Engineer: The target is a galectin: LTSGDRSTLGELEVKNMDMKPGSTLKITGRIADGADGFVINLGQGTDKLNLHFNPRFSESTIVCNSLDGSNWGQEQREDHLCFSPGSEVKFTVTFESDKFKVKLPDGHELTFPNRLGHSHLSYLSVRGGFNTSSFKLKE

The starting antibody Fv, numbered sequentially along each chain, is: VH: QVQLVQSGAEVKKPGASVKVSCKASGYSSTFYNIHWVRQAPGQGLEWMGWINLKLGYTNYAQKVQGRVTMTADTSTSTAYMDLRSLRSDDTAVYYCARGGGKLLFHVWGQGTTVTVSS VL: DIVMTQTPLSLSVTPGQPASISCKSSQSFSDLDDYIALYWYLQKPGQPPQLLIYEASNRASGVPDRFSGSGSGTDFTLKISRVEAEDVGIYYCMQLHGLTFTFGQGTKVEIK

In silico complex, binder last:
Amino acid sequence: LTSGDRSTLGELEVKNMDMKPGSTLKITGRIADGADGFVINLGQGTDKLNLHFNPRFSESTIVCNSLDGSNWGQEQREDHLCFSPGSEVKFTVTFESDKFKVKLPDGHELTFPNRLGHSHLSYLSVRGGFNTSSFKLKE
Amino acid sequence: QVQLVQSGAEVKKPGASVKVSCKASGYSSTFYNIHWVRQAPGQGLEWMGWINLKLGYTNYAQKVQGRVTMTADTSTSTAYMDLRSLRSDDTAVYYCARGGGKLLFHVWGQGTTVTVSS
Amino acid sequence: DIVMTQTPLSLSVTPGQPASISCKSSQSFSDLDDYIALYWYLQKPGQPPQLLIYEASNRASGVPDRFSGSGSGTDFTLKISRVEAEDVGIYYCMQLHGLTFTFGQGTKVEIK
């Protein structure tokens, strides 16, 4: 599975992804007008998130974290929020076994450590004010 | 050292408009929001809206929607708040404040007094 | 619209005594994660507001440890364990919901 298209509003959830070290995930969509934020999650399931990527427009920041069961890790904040509600955007997430690299729409890249240590990611979700139009996994 | 420096006091008649400026200095990035908050004499704080300094997108409080325009000049790191069709109850001190990050409204401008009287 | 209700609206305190201010929101905020977007500010006479507490319970840099915040959901409290003369002013809670920000009405704290 290297891509998927979705034209409906709301959540995207993929439970059978096969993302390995070196893989790149491209996610394209539109941030809803009036959105307060959205989340892109990668991990093993709803309660095992190796990457929780959460742009927050009212705070002018991107918050990254990890989730292990009910336990959130320490937030990592990025001030380079280069996109806005109502815009069309593309994110590129590269998984390197010890970290993630997230390329933002303007080309700026942030990194986040793979704290949970899994070397295979099976779960993707996109939640909140992001209307996903497509995603593509490339190895 | 981060600072927000606002334009000086204004006296206006009902029906006029006012434009208040807020110049930011000491910041390494312009991807943050500048908020406008006013305080009428003897009253509490009232949030009016925000503008993203770099990208120019805005969100306004419902109460002032349609009468306010917020703009930004990224090259001078200056935000502006233009309030139209002034009424006597728009008399207030107008503050700008830095949004973004964990420390919302950690930095405030000195305030600009706007007096609307006939 | 979101309403933030502070009680009491005015408080007269003997120096060295504790003070407690309640802030209640008409709605809880964001369901994207478990963060708490509740803030406390002090506006001293003739000055702009200054941040005291961020995210319900964290003191901003330079804020004395006699100030503490607590609460979750819709109910939040600011406590001053021993009120000092420099604590005089108006205290505001503030919450963000979506893209909008709402202040409480303010609580005036005086020394008697």

Analyst: Nothing here is measured; all structures and effects on binding are a model's predictions.

Engineer: The first variant is light Y35R, in CDR-L1. The tyrosine lies against target E59 and hydrogen-bonds to it. Would this be a stronger or a weaker candidate for binding?

Analyst: Far stronger, by prediction, and it becomes the incumbent. Arginine forms a salt bridge with target E59, which probably outweighs the cost of resting against the target's similarly charged R56.

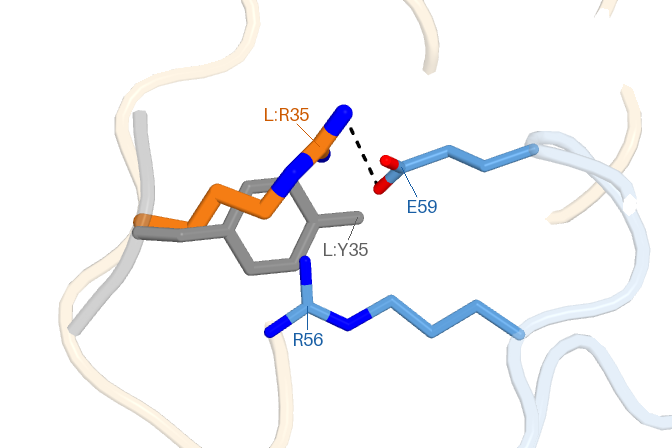
Light Y35R beside target R56 and E59, with the old side chain gray, the new one orange and target residues blue. The close-ups each come from a single predicted structure, whose polar contacts are dashed; the text counts only contacts that most of the models share.

Engineer: Heavy F31, in CDR-H1, nestles against target H80, L81 and C82. Would F31L be a step backward?

Analyst: Yes, predicted binding worsens. Leucine touches target D79 and makes a backbone hydrogen bond to S60, but leaves the ring's partners. Hydrophobicity alone seems insufficient here.

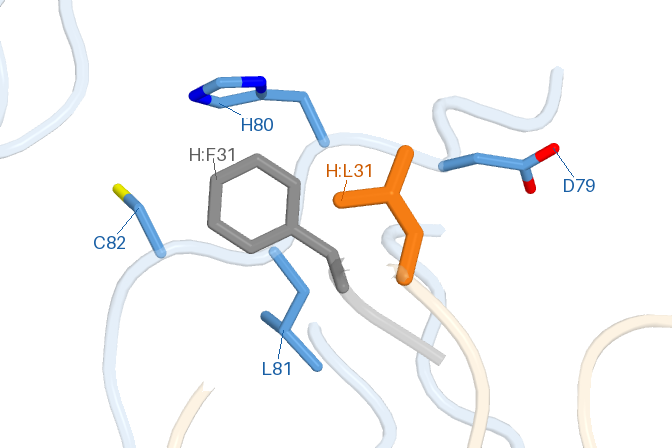
Heavy F31L with target D79, H80, L81 and C82.

Engineer: Heavy F31N puts a small amide in place of that ring. Does it make the binder stickier?

Analyst: No, less sticky in the model. Asparagine hydrogen-bonds to target S60 and the backbones of D79 and L81, while light E55 loses its salt bridge to target R77. The new bonds apparently cannot replace the aromatic packing.

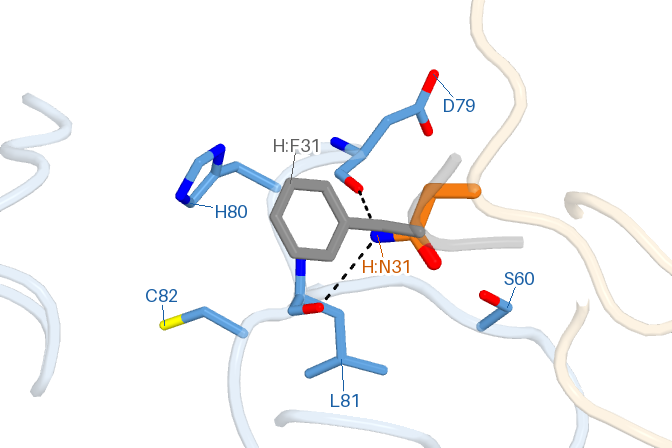
Heavy F31N with target S60, D79, H80, L81 and C82.

Engineer: Heavy N33, also in CDR-H1, hydrogen-bonds to the backbone of target F57 and, through its own backbone, to target S60. Is N33L a stronger or a weaker candidate?

Analyst: Weaker, the prediction suggests. Leucine rests on target S58 and S60, but its side chain cannot hydrogen-bond, a likely drawback against this polar patch.

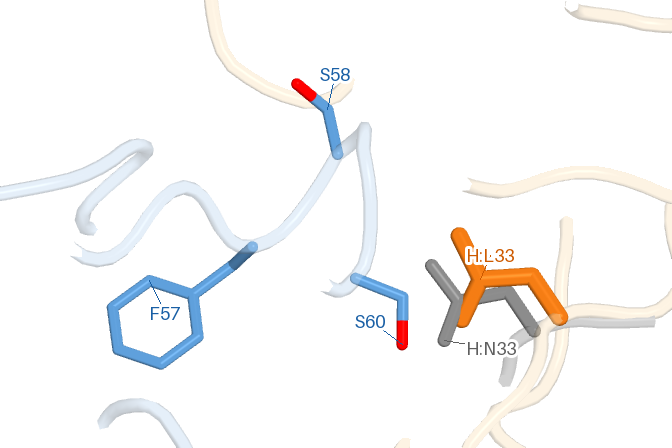
Heavy N33L with target F57, S58 and S60.

Engineer: Light S30, in CDR-L1, has no lasting contact with the target. Would S30Q set the binder back?

Analyst: No, the predicted result is more like standing still, so serine stays. Light G98 gains a backbone hydrogen bond to target S58, but glutamine itself finds no steady partner, which may be why little changes.

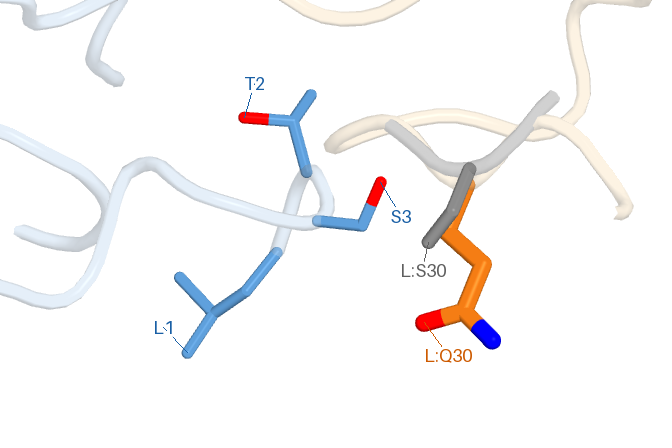
Light S30Q with target L1, T2 and S3.

Engineer: Heavy F31H offers a different ring where phenylalanine meets target H80, L81 and C82. Is that stickier?

Analyst: No, it is computed to be less sticky. Histidine touches target D79 and H80 and bonds to S60 through its backbone, but gives up L81 and C82. All three replacements suggest that this patch prefers a large, nonpolar ring.

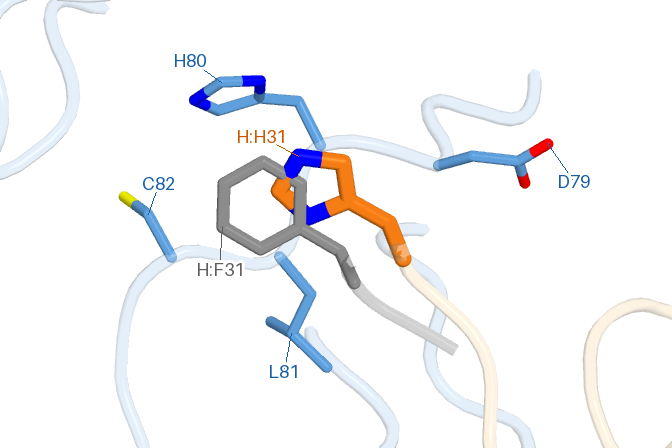
Heavy F31H with target D79, H80, L81 and C82.

Engineer: The incumbent's light R35 pairs with target E59 and leans on target R56. Would R35W bind more strongly or more weakly?

Analyst: Far more weakly, the model predicts. Tryptophan touches both residues, but its bulk seems a poor substitute for the salt bridge.

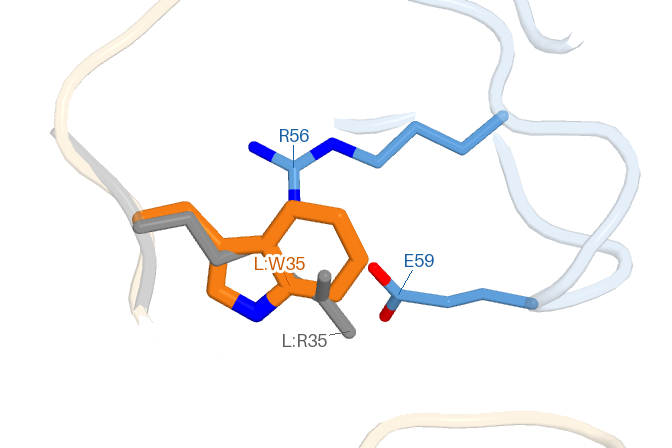
Light R35W with target R56 and E59.

Engineer: Heavy N33R puts a long, charged side chain where asparagine bonds to target F57 and S60. Would that be a step backward?

Analyst: Yes, predicted binding worsens sharply. The model cannot settle on a reliable arrangement, so there are no contacts to explain it. Arginine may simply be too large here.

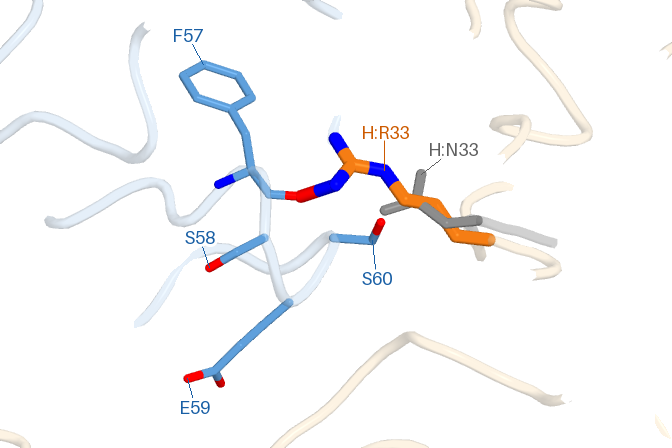
Heavy N33R with target F57, S58, E59 and S60.

Engineer: Light R35E reverses the charge that sits against target R56 and pairs with target E59. Does it make the binder stickier?

Analyst: No, far less sticky, by prediction. Glutamate gains a salt bridge to target R56 but lies near the target's acidic E59 and E75. Their repulsion probably dominates.

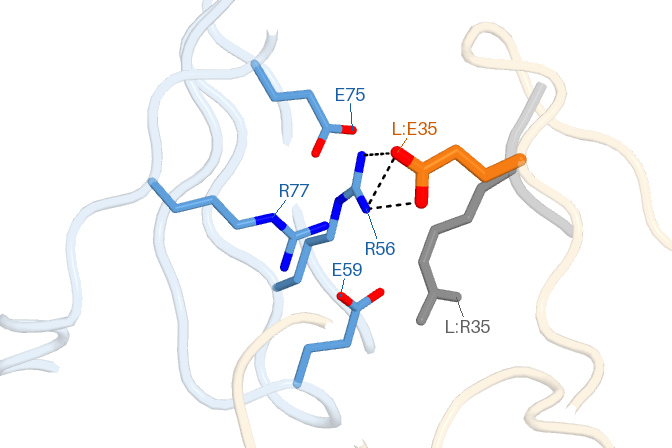
Light R35E with target R56, E59, E75 and R77.

Engineer: Light L99, in CDR-L3, spans target G34, A35, D36, F57 and S58. Is L99Y a stronger or a weaker candidate?

Analyst: Weaker, as modelled. Tyrosine keeps only target G34, though heavy W50 picks up target F57 and light L96 picks up target S58. The long, flat ring seems to fit this spot less well than branched leucine.

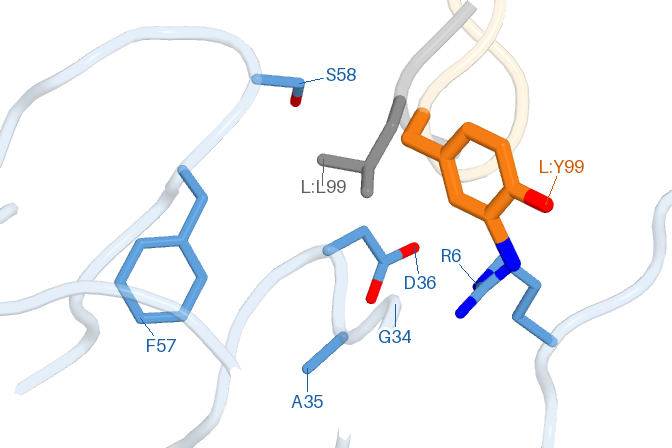
Light L99Y with target R6, G34, A35, D36, F57 and S58.

Engineer: In the same loop, light F101 presses on target S58. Would F101L be a step backward?

Analyst: Yes, binding is expected to worsen. Leucine makes no stable target contact, and light L99 loses its hold on target F57 and S58. The smaller side chain probably lacks the reach.

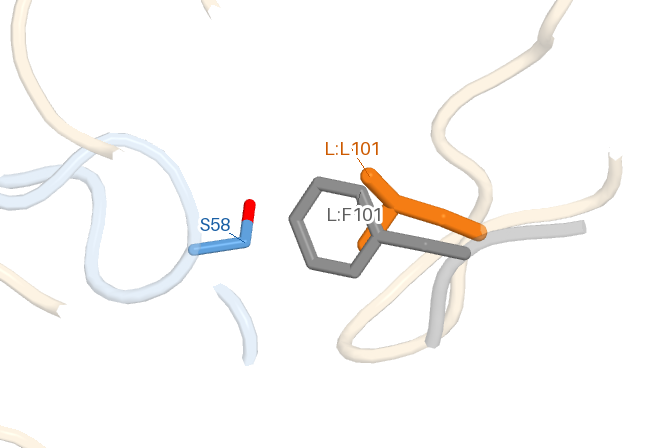
Light F101L with target S58.

Engineer: Light F101N swaps that ring on target S58 for a possible hydrogen-bond partner. Is this variant stickier?

Analyst: No, less sticky in the prediction. Asparagine also fails to engage the target. Light L99 keeps its contacts this time, so losing the ring's own packing is the likelier common cause.

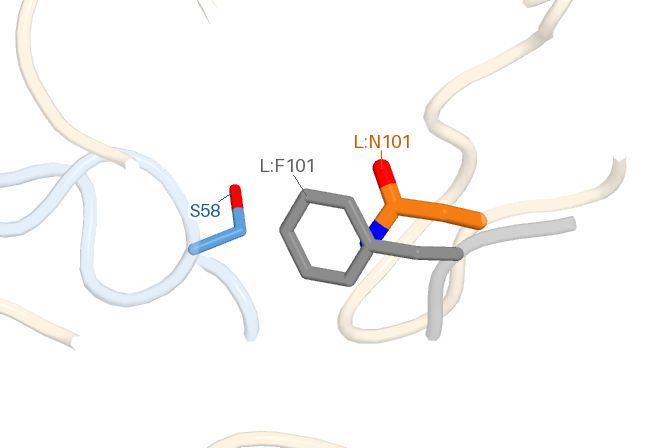
Light F101N with target S58.

Engineer: Light R35N puts a short, neutral residue where arginine meets target R56 and E59. Stronger or weaker?

Analyst: Weaker, the model suggests. Asparagine only grazes those two, and the salt bridge is gone. The drop is smaller than with tryptophan or glutamate, perhaps because it brings neither bulk nor a repelling charge.

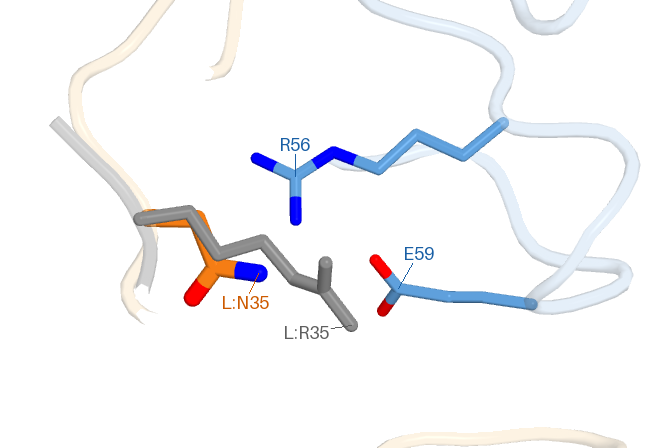
Light R35N with target R56 and E59.

Engineer: Next door in CDR-L1, light D34 just brushes target W72. Would D34Y be a step backward?

Analyst: No, a predicted step forward, and the mutation joins light R35 in the incumbent. Tyrosine lies against target W72 and E75 and hydrogen-bonds to N65 and E75. Its ring and hydroxyl both appear useful, and removing a negative charge near target E75 may also help.

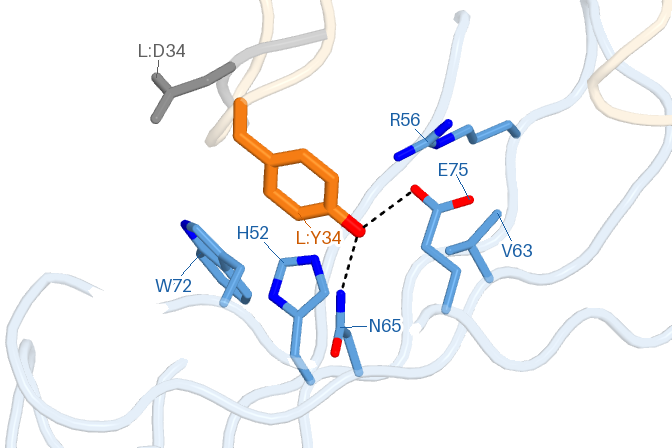
Light D34Y with target H52, R56, V63, N65, W72 and E75.

Engineer: Heavy N52, in CDR-H2, scarcely reaches target S60. Does N52H make the new incumbent stickier?

Analyst: No, about equally sticky by prediction, so asparagine stays. Histidine only skims target S60 and L81, and neither residue seems close enough to matter much.

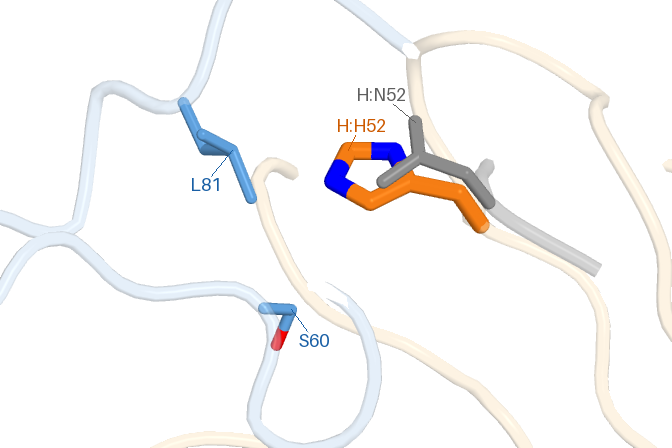
Heavy N52H with target S60 and L81.

Engineer: Heavy G99, in CDR-H3, makes only glancing contact with target S58, E59 and S60. Would G99R be a stronger or a weaker candidate?

Analyst: Stronger, the model indicates, and it becomes the incumbent. Arginine forms a salt bridge with target D79 and hydrogen-bonds to the target's S60 side chain and E59 and S60 backbones. Heavy N33 gains a bond to the backbone of target S58, and heavy W50 meets target F57. Together these probably outweigh a lost backbone bond between heavy G101 and target E59.

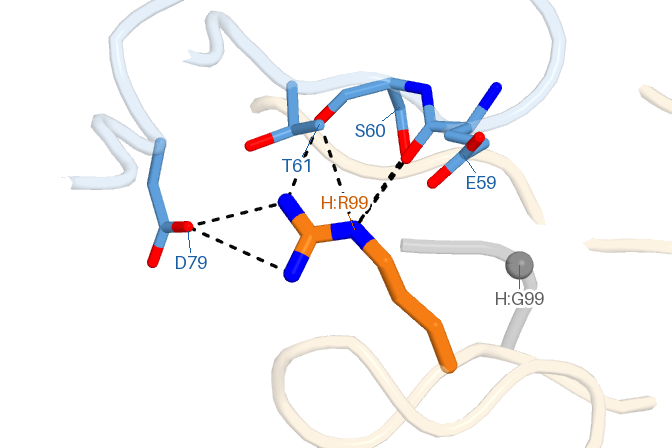
Heavy G99R with target E59, S60, T61 and D79.

Engineer: Which design comes out best overall?

Analyst: The one carrying light Y35R, light D34Y and heavy G99R, which is predicted to bind far better than the start: VH: QVQLVQSGAEVKKPGASVKVSCKASGYSSTFYNIHWVRQAPGQGLEWMGWINLKLGYTNYAQKVQGRVTMTADTSTSTAYMDLRSLRSDDTAVYYCARRGGKLLFHVWGQGTTVTVSS VL: DIVMTQTPLSLSVTPGQPASISCKSSQSFSDLDYRIALYWYLQKPGQPPQLLIYEASNRASGVPDRFSGSGSGTDFTLKISRVEAEDVGIYYCMQLHGLTFTFGQGTKVEIK

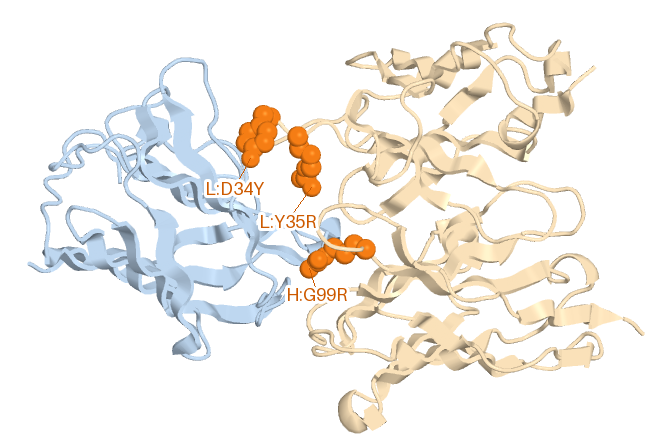
The whole final complex, with the target pale blue, the binder pale orange and side chains that differ from the start as orange spheres.

Engineer: What does this target want from a binder?

Analyst: The predictions favor positive charges that reach its acidic residues: light R35 for target E59, and heavy R99 for target D79. They favor aromatic rings at three places: heavy F31 against target H80 to C82, light F101 against target S58, and light Y34 against target W72, with its hydroxyl available to N65 and E75. Heavy position 33 does best with a compact hydrogen-bonding asparagine facing the target backbone, and light position 99 with a leucine spanning two stretches of the target.

In the confidently modelled final interface, heavy L55 and Y57 also cover target C82 to P85, light L32 sits on target F38 and V39, and light D33 and E55 pair with target R56 and R77 respectively, though no variant tests these.

The predictions argue against neutral or acidic replacements at light 35, smaller side chains at heavy 31 or light 101, greasy or long ones at heavy 33, and a bulky ring at light 99. The swaps at light 30 and heavy 52, which hardly reach the target, offer no expected gain.